Designing a nanobody against a GIY-YIG nuclease family protein

The target, from a Deltaproteobacteria bacterium: MAEGRKRGIYLLLLHLRGPRSIEVGRLGRREFRAGWYLYVGSGMGGVLGRIRRHLRKGKRLRWHIDYLTEVAEVKEVFVKEAEKGEECAVARSLEGELQVIEGFGSSDCRCRGHLFYHPYGEHLRQVSIRALGGGESLKPEEVV

The starting nanobody: EVQLVESGGGLVQAGGSLRLSCVASGITFSDDLNAWYRQPPGNERDWVATIPGTTIKYADSVKGRFTVSRDNAKNTLYLQMNSLEPEDTATYYCWDLDYRIWGQGTLVTVSS

The predicted pose of the binder on its target:
């Protein structure tokens, strides 16, 4: 991925080791089962910079995803250069295939949610690759 | 046309067994990822099992009772369900990753 301000979408594959009850900002208290989560996001001001922010520890909690990354480990990132609107397109395509965390990350759109759950990580990983339809797969330590 | 057709559902007493089939047309089941899901009445669709090329994974609620297999000669996935419980009552669906499609489902009812 070239350095700079390339616009894109990304999928974060996260692992939550144990069940958690989390107050997710204005979304309210939500129960999270142990297992695997897929977050769909975009970075129109620079996709790599947005991903790096999600990987930082100890940041201020601004977005719904920030509350989850405090307790879950990002295991893999899928990234693709893309235009605005493709984030919601990917999220909508996943609504029929994965359990949706209702309202999560979708306050500014009509999607049911931008966070999805599956108990089996490799299943979710393969769905992520197919749903993105190209781009790169990166481990967190590879994002520079 | 790509289709998945489930069959083998029906009414069975608790403790009994059923074998479900999912026949694919327009695609060939291979080492690609396939899955079984079920939807209990009035509830969301739940994952049951995934068959990848190396290791089959099961939901905790069905481990030891359900077995997934594939017969490439018949282009068919199977779900063997043993020691059935009333909580297993659901419509069962197969799903294919490559085409991201669902079958129409087959109803399993487990009576006490």
């Amino acid at each position: 991925m070239a350095e700079g301000r390339k616009r894109g979408i990304y999928l974060l594959l996260l692992h939550l080791r144990g069940p958690r009850s989390i107050e997710v900002g204005r979304l309210g208290r939500r129960e999270f089962r142990a297992g695997w989560y897929l977050y769909v996001g975009s970075g129109m001001g620079g996709v790599l910079g947005r991903i790096r922010r999600h990987l930082r520890k100890g940041k201020r909690l601004r977005w719904h995803i920030d509350y989850l990354t405090e307790v879950a480990e990002v295991k893999e990132v899928f990234v693709k250069e893309a235009e605005k609107g493709e984030e919601c397109a990917v999220a909508r395509s996943l609504e029929g295939e994965l359990q949706v965390i209702e309202g999560f990350g979708s306050s500014d759109c009509r999607c049911r949610g931008h966070l999805f759950y599956h108990p089996y990580g490799e299943h979710l990983r393969q769905v992520s690759i197919r749903a993105l339809g190209g781009g790169e797969s990166l481990k967190p330590e590879e994002v520079v | 046309e790509v289709q998945l057709v489930e069959s083998g559902g029906g009414l069975v007493q608790a403790g009994g067994s059923l074998r479900l089939s999912c026949v694919a047309s327009g695609i060939t089941f291979s080492d690609d990822l396939n899955a079984w899901y079920r939807q209990p009445p009035g509830n969301e669709r739940d994952w049951v099992a995934t068959i990848p090329g190396t290791t089959i994974k099961y939901a905790d609620s069905v481990k030891g009772r359900f077995t997934v297999s594939r017969d490439n000669a018949k282009n068919t996935l199977y779900l063997q369900m043993n020691s059935l419980e009333p909580e297993d009552t659901a419509t069962y669906y197969c799903w294919d990753l490559d085409y991201r499609i669902w079958g129409q489902g087959t109803l399993v009812t487990v009576s006490s």

The site spans the target's helical residues Ser93 to Glu97 and Glu122 to Ala131, with His118, Pro119 and Tyr120 alongside. All structures and outcomes here are computed, not measured. Numbering is sequential along each chain, and each trial modifies the parent sequence, meaning the best design so far.

1. Problem: The binder's CDR2 residues Pro52 and Thr55 graze target Tyr120. Its CDR3 residue Arg100 hydrogen-bonds to target Ser93, forms a salt bridge with Glu97, and lies against Arg130 and Ala131. Are P52F, T55V and R100Y together expected to enhance or reduce affinity? Solution: They are expected to reduce it greatly, and the complex cannot be placed reliably. Losing arginine's charge is a plausible cause, though the changes are not separated here.

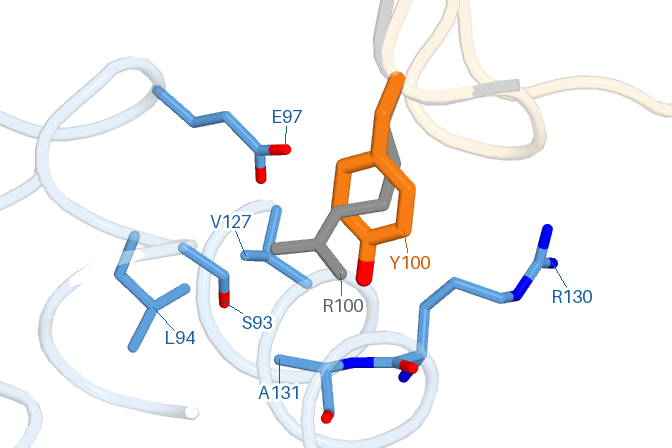
R100Y overlaid on the parent's pose near target Ser93, Glu97 and Arg130, with the old side chain gray, the new orange and the target blue. In every panel, a dashed line is a polar contact in that particular model; some don't hold up in repeat predictions, and the text doesn't count them.

2. Problem: The binder's Tyr99, in CDR3, has no stable target contact. Is Y99S predicted to improve on the parent sequence? Solution: Yes, and it is carried forward. Serine makes no stable contact either, and Arg100 loses its packing against target Glu97, so the contacts do not explain the gain.

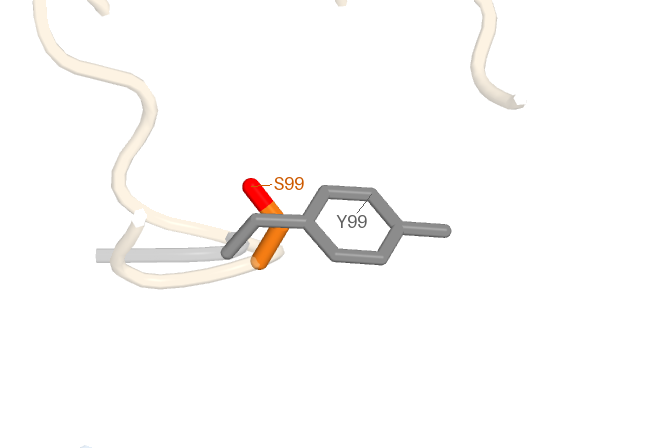
Y99S, with no target residue close enough to draw.

3. Problem: In the binder's CDR2, Thr54 lacks steady contacts and Lys57 rests on target Tyr120; in CDR3, Asp98 forms a salt bridge with target Arg130. How would T54S, K57Y and D98N change engagement? Solution: Predicted engagement strengthens greatly, and all three are kept. Ser54 remains free, Tyr57 rests on Tyr120, and Asn98 hydrogen-bonds to Arg130 through its backbone. Binder Tyr58 and Lys63 gain hydrogen bonds to Tyr120, while binder Tyr37 trades its bond to target His123 for packing on Glu97. The interface seems to resettle, and no single change can take the credit.

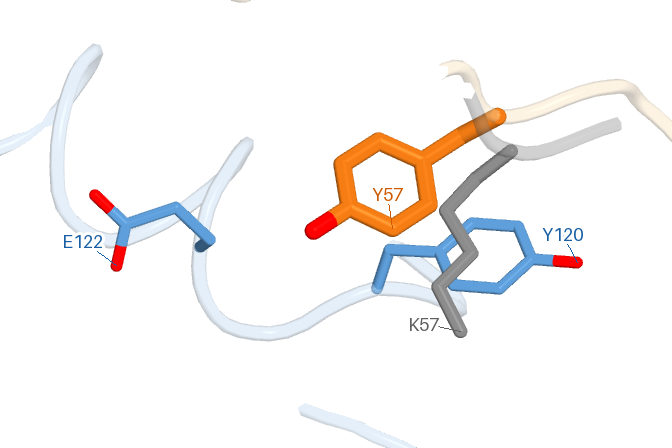
K57Y beside target Tyr120 and Glu122.

4. Problem: The binder's Ile56, in CDR2, makes no lasting target contact. Would I56T be worth keeping? Solution: Not especially; predicted binding barely changes, and isoleucine stays. Threonine also stays clear of the target, which probably explains the indifference.

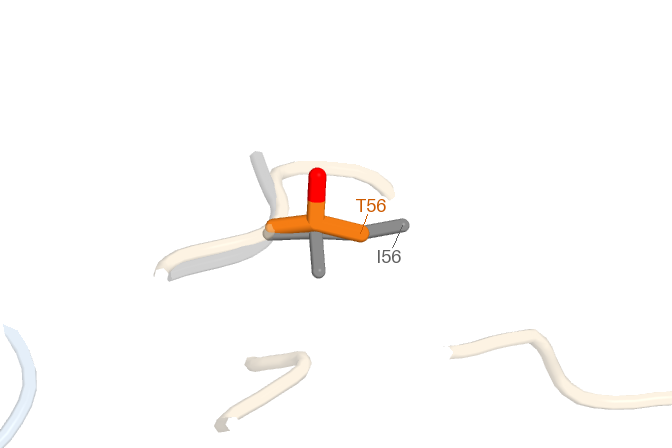
I56T, with no target residue within drawing range.

5. Problem: The binder's Leu33, in CDR1, touches target His123 and Gln126; its Tyr58 backbone bonds to Tyr120; and its Leu97, in CDR3, nestles against Gln126, Val127 and Arg130. Would L33P, Y58I and L97V make binding worse or better? Solution: Far worse, by prediction, with no dependable binding arrangement. Shortening both leucines may strip packing from the target helix, but the blame cannot be divided.

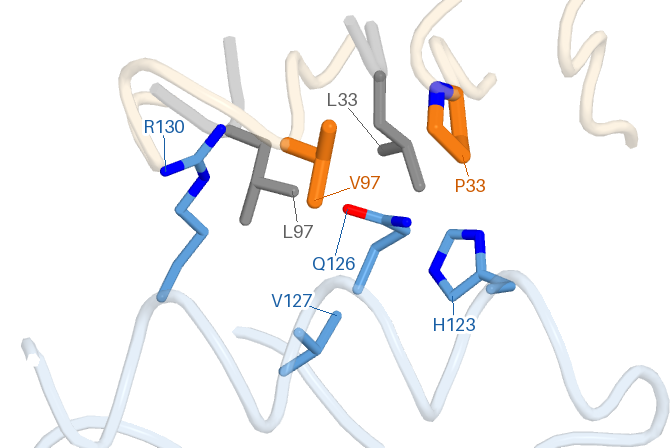
L97V and L33P near target His123, Gln126, Val127 and Arg130.

6. Problem: The binder's Pro52 now has no steady target contact. Does P52L impair binding? Solution: No, it improves predicted binding and joins the parent sequence. Leucine lies against target Glu122, so its longer reach probably adds packing along that side chain's carbon stem.

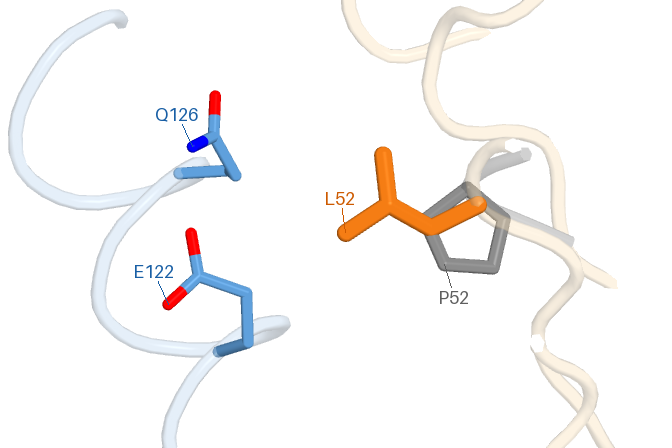
P52L near target Glu122 and Gln126.

7. Problem: The binder's Tyr57 rests on target Tyr120. Is Y57W expected to enhance or reduce affinity? Solution: It is expected to do neither, so tyrosine stays. Tryptophan keeps Tyr120 and also reaches target Glu122 and His123, but the extra contact brings no evident benefit.

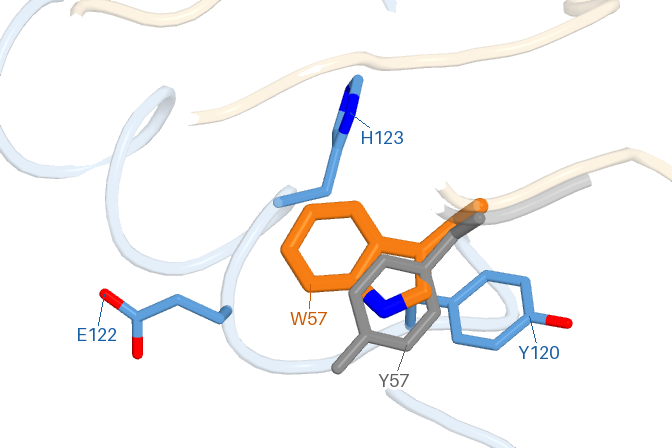
Y57W beside target Tyr120, Glu122 and His123.

8. Problem: The binder's Arg100 links to target Ser93 and Glu97 while leaning on Arg130 and Ala131. Is R100N predicted to be an improvement? Solution: No, it is a step backward and is dropped. Asparagine touches and hydrogen-bonds to Arg130 alone, apparently too short for Ser93 and lacking the charge to pair with Glu97. Binder Trp95 also loses target Val127, and Asn98 loses its bond to Arg130.

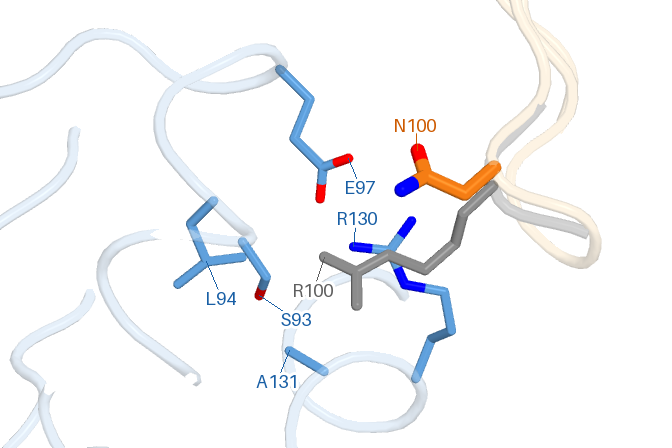
R100N among target Ser93, Glu97, Arg130 and Ala131.

9. Problem: How would Y57L, which replaces the binder's ring against target Tyr120, change engagement? Solution: Predicted engagement is essentially unchanged, and the parent sequence stands. Leucine also contacts Tyr120, suggesting that an aromatic ring is unnecessary here.

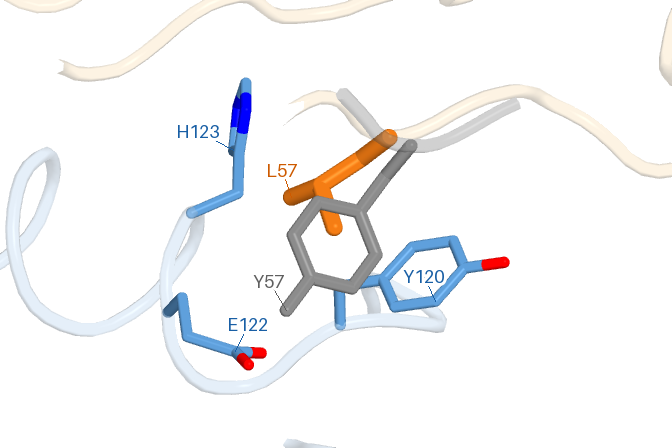
Y57L near target Tyr120, Glu122 and His123.

10. Problem: The binder's Leu33 meets target His123 and Gln126, its Thr50 in CDR2 hydrogen-bonds to His123, and its Arg100 holds Ser93 and Glu97. Would L33Y, T50I and R100H be worth keeping? Solution: No, predicted binding declines steeply, and no trustworthy complex emerges. Isoleucine lacks threonine's hydroxyl, histidine is shorter than arginine and mostly neutral, and tyrosine may crowd the helix; any could contribute.

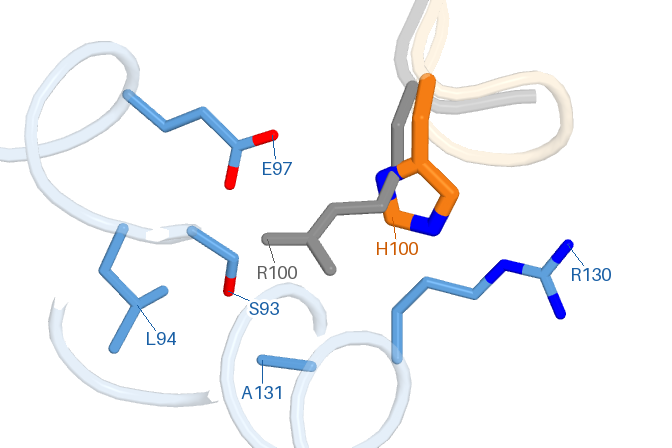
R100H overlaid on the parent's pose near target Ser93, Glu97 and Arg130.

11. Problem: The binder's Tyr57 touches target Tyr120, its Asn98 backbone bonds to Arg130, and its Arg100 pairs with Glu97. Would Y57E, N98W and R100Q make binding worse or better? Solution: Much worse in the prediction, which leaves the binder's placement uncertain. Neutral glutamine cannot preserve the salt bridge, though the other changes may also matter.

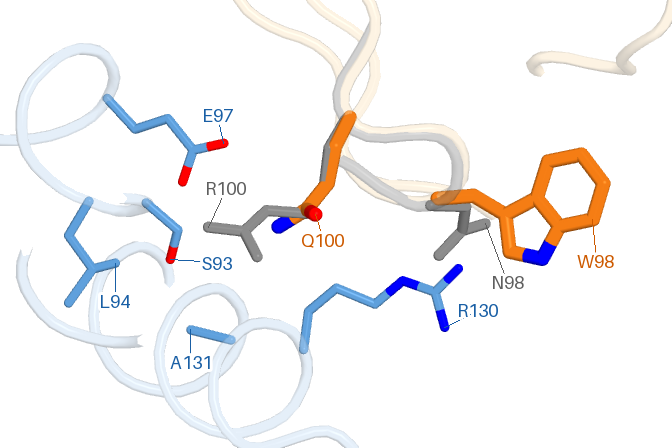
R100Q and N98W overlaid on the parent's pose near target Ser93, Glu97 and Arg130.

12. Problem: The binder's Leu33 sits against target His123 and Gln126. Does L33P alone impair binding? Solution: Yes, predicted binding is severely impaired, and leucine stays. Proline holds neither contact, probably because it is shorter, and it may also distort the backbone. This change could by itself account for the loss in trial 5.

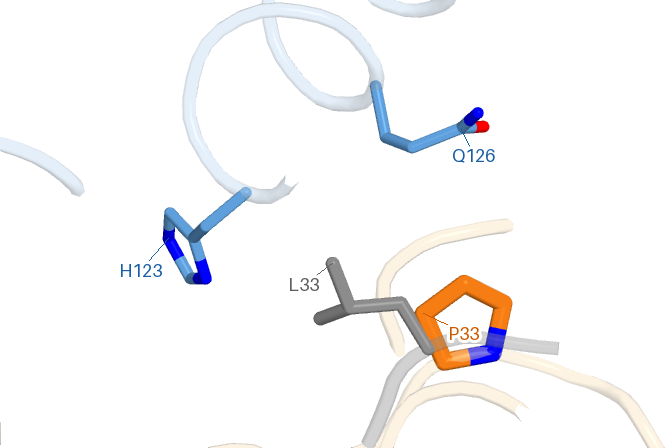
L33P near target His123 and Gln126.

13. Problem: The binder's Leu97 fits against target Gln126, Val127 and Arg130. Is L97E expected to enhance or reduce affinity? Solution: It is expected to reduce it sharply, with no reliable fit found. Despite the nearby positive Arg130, this spot seems to need nonpolar packing, and burying a carboxylate beside Val127 is probably costly.

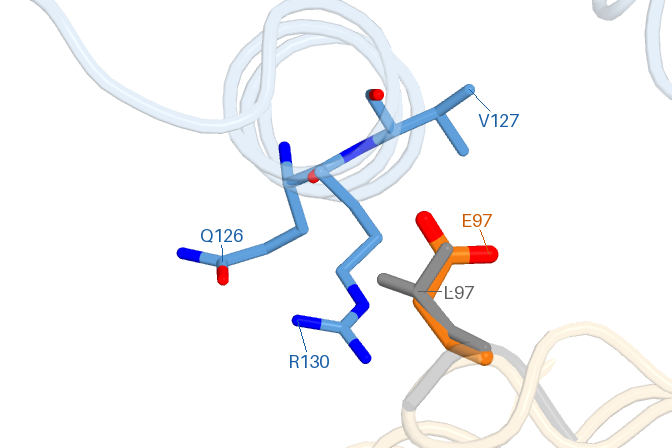
L97E overlaid on the parent's pose near target Gln126, Val127 and Arg130.

14. Problem: The binder's Arg100 ties together target Ser93 and Glu97 and touches Arg130 and Ala131. Is R100Y alone predicted to be an improvement? Solution: No, it is a large step backward. Tyrosine lies against Glu97 and Arg130 but provides neither the salt bridge nor the bonds to Ser93. As with asparagine, other contacts apparently cannot replace arginine's charged, hydrogen-bonding tip.

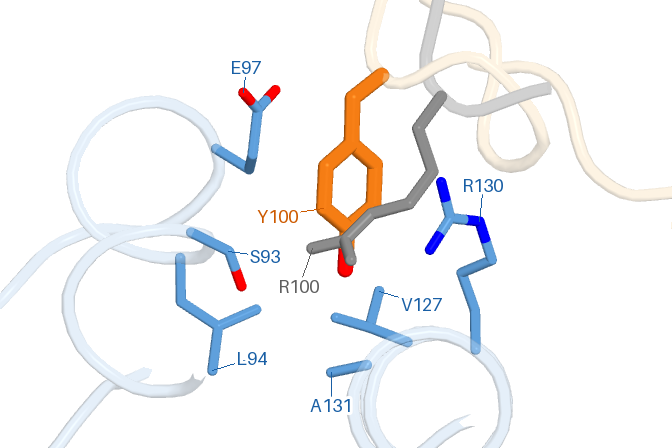
R100Y among target Ser93, Glu97, Arg130 and Ala131.

15. Problem: How would Y57R, where the binder's tyrosine meets target Tyr120, change engagement? Solution: Predicted engagement stays about level, so tyrosine remains. Arginine also rests on Tyr120, as binder Thr50 now does. A sizeable carbon surface seems sufficient at position 57.

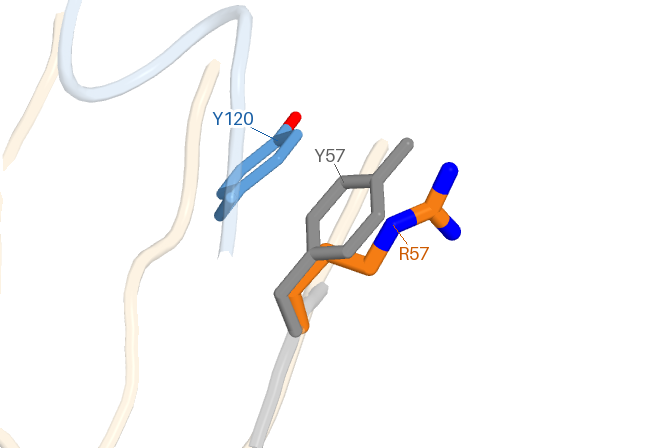
Y57R beside target Tyr120.

16. Problem: The binder's Thr55 has no steady contact, its Tyr57 touches target Tyr120, and its Leu97 covers Gln126, Val127 and Arg130. Would T55D, Y57W and L97T be worth keeping? Solution: No, predicted binding falls heavily. Asp55 stays free and Trp57 keeps Tyr120, but Thr97 retains only Arg130. Binder Trp95 loses Val127, and Asn98 loses its bond to Arg130. Since Y57W alone is neutral, the small, polar Thr97 is the likeliest cause, though T55D is not excluded.

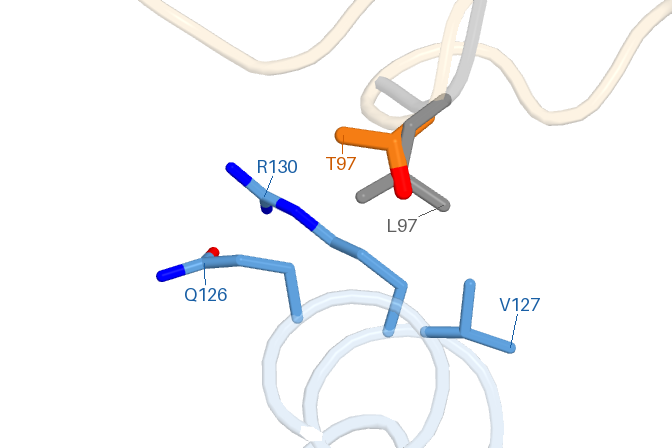
L97T near target Gln126, Val127 and Arg130.

The best design carries P52L, T54S, K57Y, D98N and Y99S, and is predicted to bind far better than the start, with a confidently modelled interface.

Its sequence: EVQLVESGGGLVQAGGSLRLSCVASGITFSDDLNAWYRQPPGNERDWVATILGSTIYYADSVKGRFTVSRDNAKNTLYLQMNSLEPEDTATYYCWDLNSRIWGQGTLVTVSS

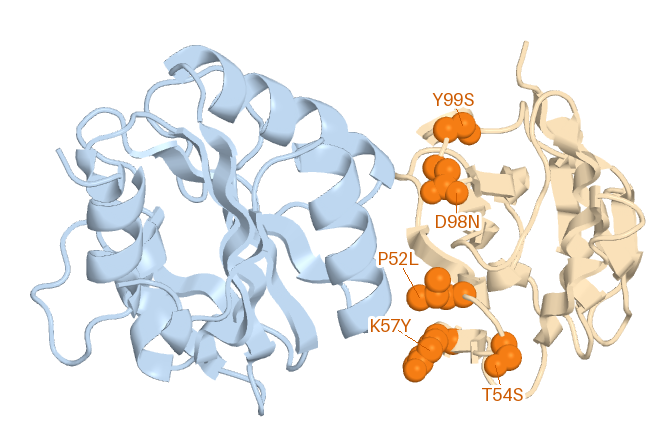
The final complex, target pale blue and binder pale orange, with side chains that differ from the start as orange spheres.

What does this target want from a binder? The predictions favor a long, positive arginine at binder position 100, reaching target Ser93 and Glu97, and leucines at 33 and 97 against the helix from His123 to Arg130. Around these, the modelled binder sets Thr50 on target His123, Trp47 on His118 and Pro119, and Tyr37, Trp95 and Trp102 on Glu97, though none is tested alone.

The predictions also favor leucine over proline at binder position 52, beside target Glu122, and serine over tyrosine at 99, for reasons the contacts leave open. Position 57 accepts tyrosine, tryptophan, leucine or arginine against target Tyr120, and 56 accepts isoleucine or threonine. They argue against neutral replacements for Arg100, proline at 33, and an acidic, or probably a small polar, side chain at 97.